Researcher: The surface this nanobody covers is a largely helical patch, edged by loops, on a toxin from Bacillota. Both chains are numbered sequentially, so the nanobody carries no antibody numbering scheme.

The target is: MMAESVLIMNVITDKLRGKYLLRIKTLVSSDINGEHFTMVRTKKNIDFMYEYGLSIEDVKNIILNLSTEDCFSGPENDRDLSYEGWIFKFSPMFENVKLYIKIRVESSEKSVCLSVHEFGKYDEVK

The starting binder is: QVQLVESGGGVVQAGGSLRLSCAASGSIYAIIRMAWYRQAPGNVRRLVAAIYPEINLTNYEDSVRGRFTISRDNAENTVSLQMNSLKPEDTAIYYCNVLYVIDPGLRVEESWGQGTQVTVSS

Modeller: Every structure and outcome here is computed, and nothing is measured. Each round alters the best design so far and is judged against it.

Researcher: Are I32L and E54D together likely to make the binder stickier?

Modeller: No, likely far less sticky. At the start, the binder's Ile32 in CDR1 rests on the target's Thr26, and Glu54 in CDR2 lies against the target's Leu22 and Thr26. With both changed, no reliable pose emerges. This round cannot separate their effects, and the starting design stays.

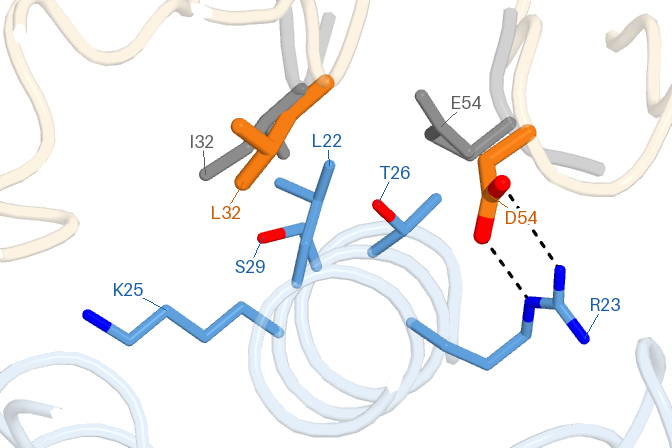
I32L and E54D near target Leu22, Arg23 and Thr26, with old side chains gray, new ones orange and target residues blue. Each close-up shows one of several predicted models, with close polar atoms joined by dashes; some don't hold up in repeat predictions, and the text doesn't count them.

Researcher: Is G105D a favourable change?

Modeller: Yes, it is predicted to be favourable, and it is kept. Gly105 in CDR3 only grazes the target's Leu66, Ser67 and Thr68. Aspartate puts a negative charge near the target's Glu69, which should repel it, and the binder's Pro104 loses a backbone hydrogen bond to Thr68. The binder's Leu57 does gain contact with target His36, but the contacts don't clearly explain the improvement.

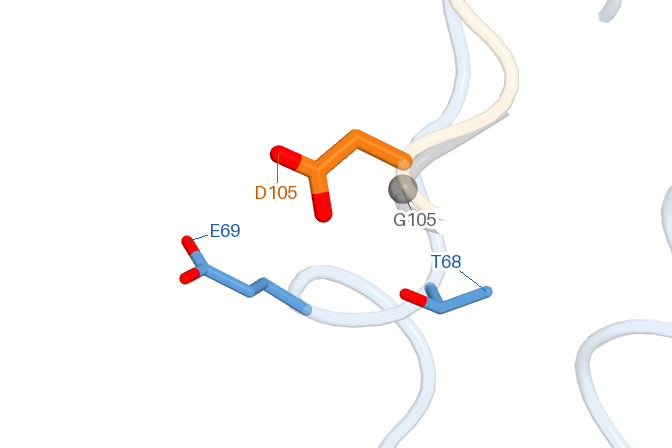
G105D beside target Thr68 and Glu69.

Researcher: Verdict on L57R?

Modeller: Strongly detrimental in the prediction, so Leu57 stays. This CDR2 leucine lies against the target's His36, whereas arginine leaves no trustworthy pose. A long, charged side chain may be a poor substitute for compact nonpolar contact with that ring.

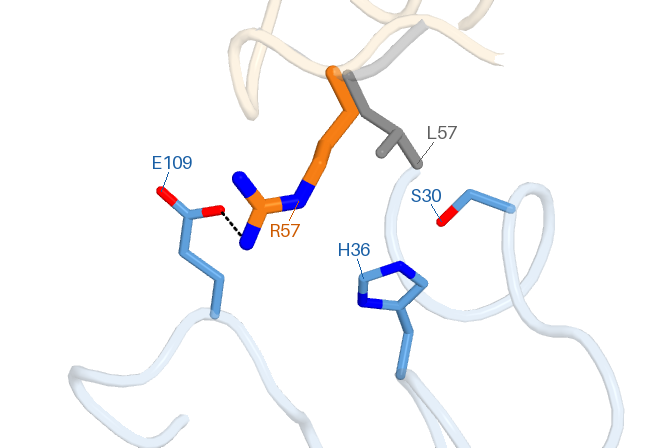
L57R with target Ser30, His36 and Glu109.

Researcher: Is E54D alone likely to make it stickier?

Modeller: Yes, likely stickier, and it joins G105D in the best design so far. Glutamate touches the target's Leu22 and Thr26. Aspartate, one carbon shorter, touches Arg23 and Thr26 and forms a salt bridge with Arg23, so it seems to place the same charge more usefully. That casts suspicion on I32L in the first round, though the backgrounds differ.

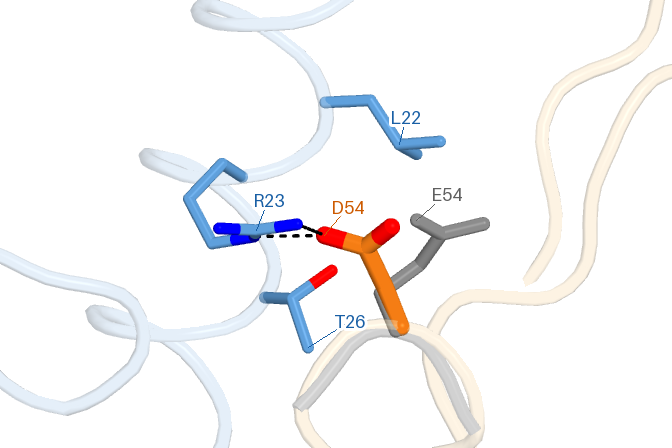
E54D among target Leu22, Arg23 and Thr26.

Researcher: Could you say whether Y52H with D54E is favourable?

Modeller: No, the pair is predicted to be highly unfavourable and is dropped. Tyr52 in CDR2 spreads over the target's Thr26, Ser29 and Ser30 and hydrogen-bonds to the Ser29 backbone, while Asp54 holds the salt bridge. With both replaced, the binder finds no dependable pose. D54E alone would restore an earlier design that has one, so the histidine probably contributes.

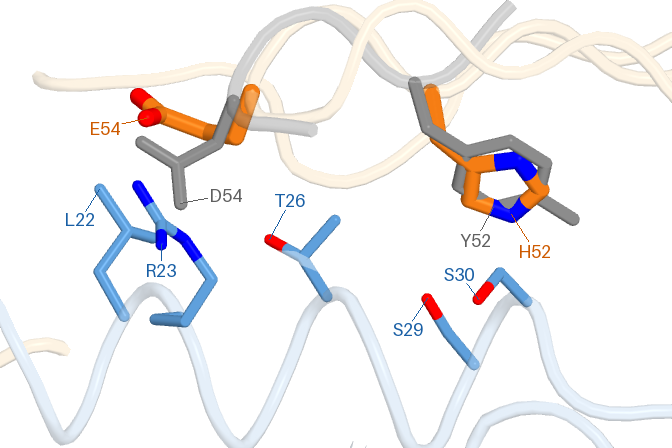
Y52H and D54E with target Arg23, Thr26, Ser29 and Ser30.

Researcher: Verdict on Y52I?

Modeller: Severely detrimental, as modelled, and again the binder has no convincing placement. Isoleucine is hydrophobic, but it offers neither a flat ring to cover the target's Thr26, Ser29 and Ser30 nor a side-chain hydrogen bond donor. Either loss could matter. Tyr52 stays.

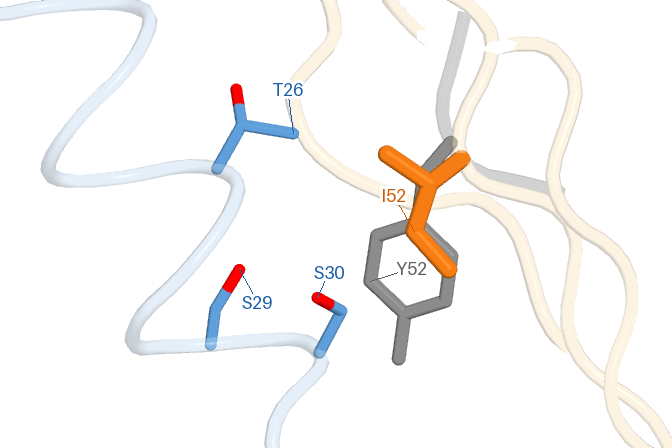
Y52I facing target Thr26, Ser29 and Ser30.

Researcher: Is N59D likely to make the binder stickier?

Modeller: No, likely much less sticky, so it is discarded. Asn59 in CDR2 just brushes the target's Ser30, and aspartate just brushes the target's Ile32. Elsewhere, the binder's own Ile32 loses a contact it has with target Lys25. Adding charge beside a nonpolar residue may be costly, but such faint contacts don't account for so large a drop.

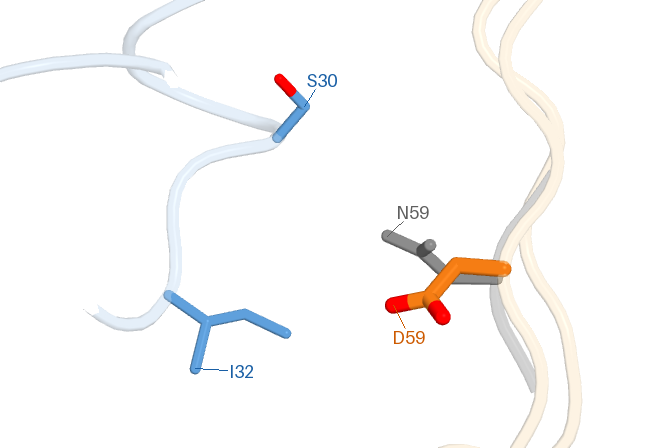
N59D near target Ser30 and Ile32.

Researcher: Is D54G favourable?

Modeller: No, it is expected to be very unfavourable, and Asp54 stays. Glycine has no side chain to pair with the target's Arg23 or rest on Thr26. The binder adopts a different pose, in which Gly54 makes a backbone-to-backbone hydrogen bond with target Asn10. This suggests that aspartate helps set the binder's placement.

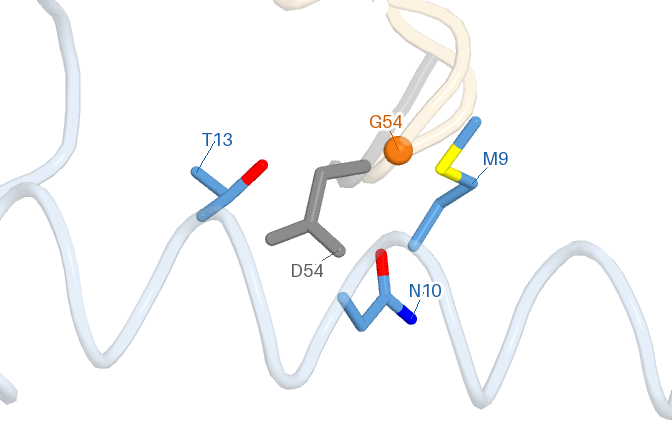
D54G with target Met9, Asn10 and Thr13, the old binder laid onto the new pose.

Researcher: Verdict on D54L?

Modeller: Predicted to be heavily detrimental, and not kept. Leucine contacts the target's Leu22 but gives up Thr26 and the Arg23 salt bridge. The binder's Ile32 also gains target Leu22 and loses Lys25. Leucine branches like aspartate but has no charge, so nonpolar contact apparently cannot replace the ion pair.

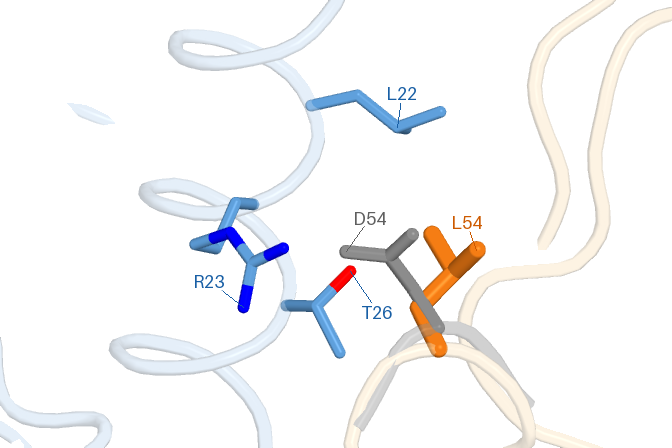
D54L beside target Leu22, Arg23 and Thr26.

Researcher: Is L106F likely to make it stickier?

Modeller: No, likely far less sticky, so Leu106 remains. This CDR3 leucine nestles among the target's Gly18, Leu21, Leu22 and Thr68, with a backbone hydrogen bond to Lys25. Phenylalanine keeps that bond but packs only against Leu21. The binder's Ile55 picks up target Arg23, evidently without compensating. The rigid ring may simply fit this hollow poorly.

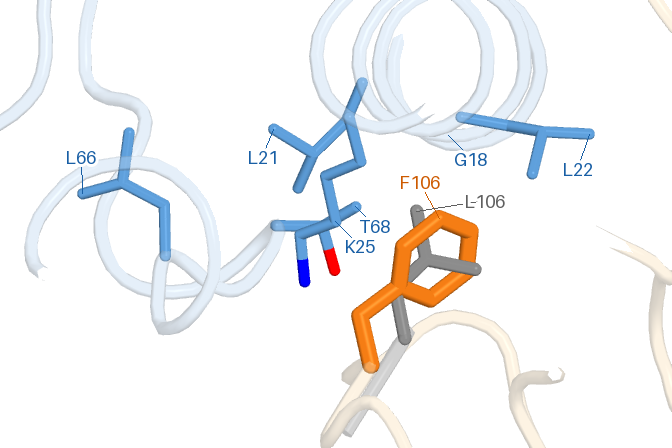
L106F among target Gly18, Leu21, Leu22, Lys25 and Thr68.

Researcher: Would D54E with L57A be favourable?

Modeller: No, the prediction is unfavourable, and neither is kept. Glu54 returns to the target's Leu22 and Thr26 without the salt bridge. Ala57 loses His36 and makes no consistent target contact, and the binder's Ile32 and Val108 both come away from target Lys25. Glutamate is already predicted to be worse than aspartate here, so the cost of alanine itself is uncertain.

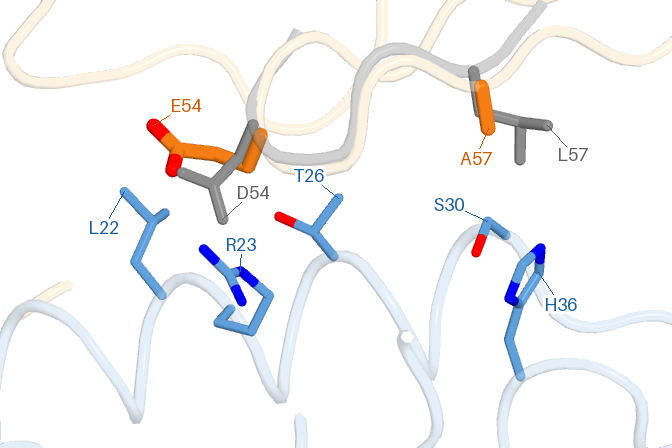
D54E and L57A with target Leu22, Arg23, Thr26 and His36.

Researcher: Verdict on Y52L?

Modeller: Sharply detrimental by prediction, so tyrosine stays. Its contacts with the target's Thr26, Ser29 and Ser30 give way to no credible pose. Leucine and isoleucine lack the ring, and histidine has a smaller one with less reach. All of this fits a need for tyrosine's size and hydroxyl, though their roles aren't separated.

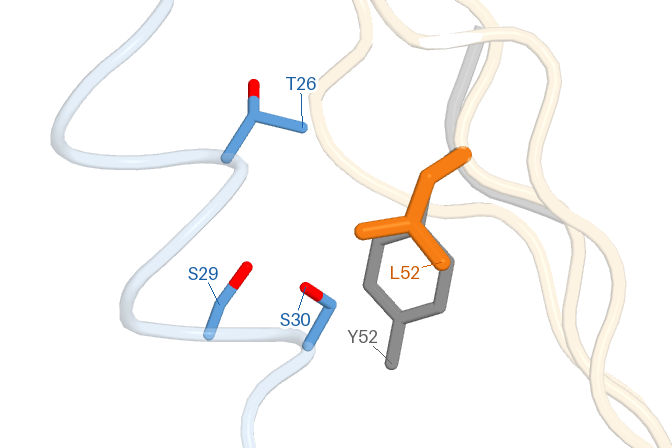
Y52L facing target Thr26, Ser29 and Ser30.

Researcher: Are N59Y and V108M likely to make the binder stickier?

Modeller: No, likely much less sticky, and both are dropped. Tyr59 settles on the target's Ile32, where asparagine only skims Ser30. In CDR3, Met108 keeps valine's contact with target Lys25 and adds Leu64. However, the binder's Ile32 loses Lys25, and Asp54 no longer packs against Arg23. The added bulk may displace established contacts, but neither change can be singled out.

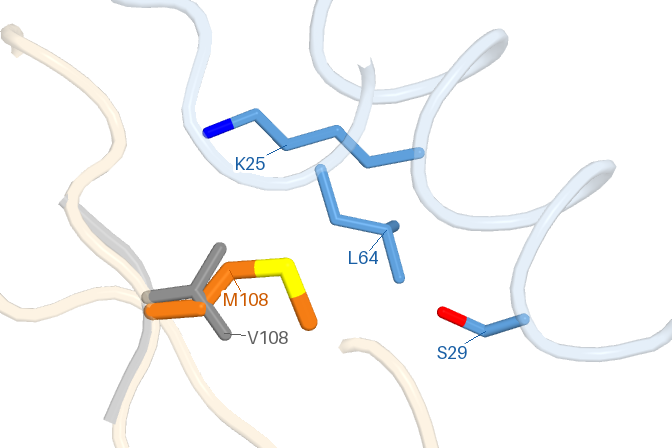
V108M near target Lys25, Ser29 and Leu64.

Researcher: Is D105R with L106M favourable?

Modeller: Yes, predicted favourable, and this becomes the best design so far. Where Asp105 sits near a like charge, arginine lies against the target's Glu69, forms a salt bridge with it and makes a backbone-to-backbone hydrogen bond with Thr68. Met106 gives up Thr68 but keeps Gly18, Leu21, Leu22 and the bond to Lys25, perhaps because it can flex where phenylalanine cannot. The charge pairing is a plausible contributor, but neither change is isolated, and charge cannot explain aspartate's earlier advantage over glycine.

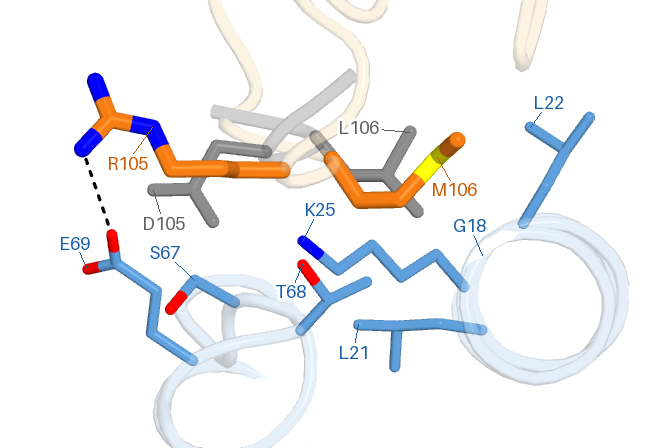
D105R and L106M with target Gly18, Leu21, Leu22, Lys25, Thr68 and Glu69.

Researcher: Verdict on P104G?

Modeller: Detrimental in the model, so Pro104 stays. Proline and glycine alike hardly reach the target's Thr68, so contacts don't explain the result. Proline restricts the backbone and may hold CDR3 in a useful shape that glycine loosens.

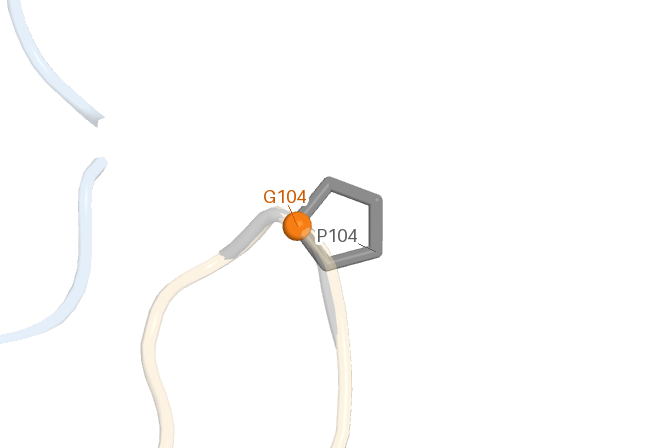
P104G, with no target residue close enough to be drawn.

Researcher: Which design is best overall?

Modeller: The one carrying E54D, G105R and L106M relative to the start. It is predicted to bind far better than the starting binder, with a confidently modelled interface.

Its sequence is: QVQLVESGGGVVQAGGSLRLSCAASGSIYAIIRMAWYRQAPGNVRRLVAAIYPDINLTNYEDSVRGRFTISRDNAENTVSLQMNSLKPEDTAIYYCNVLYVIDPRMRVEESWGQGTQVTVSS

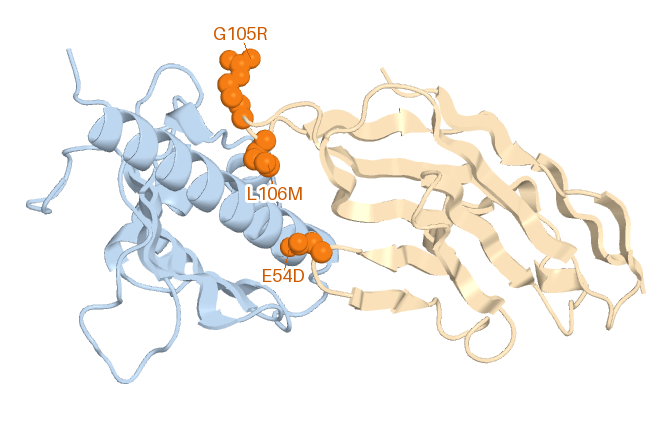
The whole final complex, with the target pale blue, the binder pale orange and side chains that differ from the start as orange spheres.

Researcher: What does this target want from a binder?

Modeller: The predictions favour close coverage of the helical face from the target's Gly18 to Ser30, with salt bridges to Arg23 and Glu69. In CDR2, that means tyrosine at 52 over Thr26, Ser29 and Ser30, a short acid at 54 for Arg23, and leucine at 57 against His36. In CDR3, they favour proline at 104, and arginine at 105 facing Glu69 together with a nonaromatic hydrophobic residue at 106 against Gly18, Leu21 and Leu22. The binder's Ala30, Ile32, Ile55 and Val108 complete the packing along target Leu22 to Leu27, though none is changed alone.

The predictions disfavour aliphatic replacements for Tyr52, lengthening or removing the acid at 54, arginine at 57, aspartate at 59, phenylalanine at 106 and glycine at 104. They also caution against added bulk at 59 and 108 together, where new contacts come with the loss of established ones at the target's Arg23 and Lys25.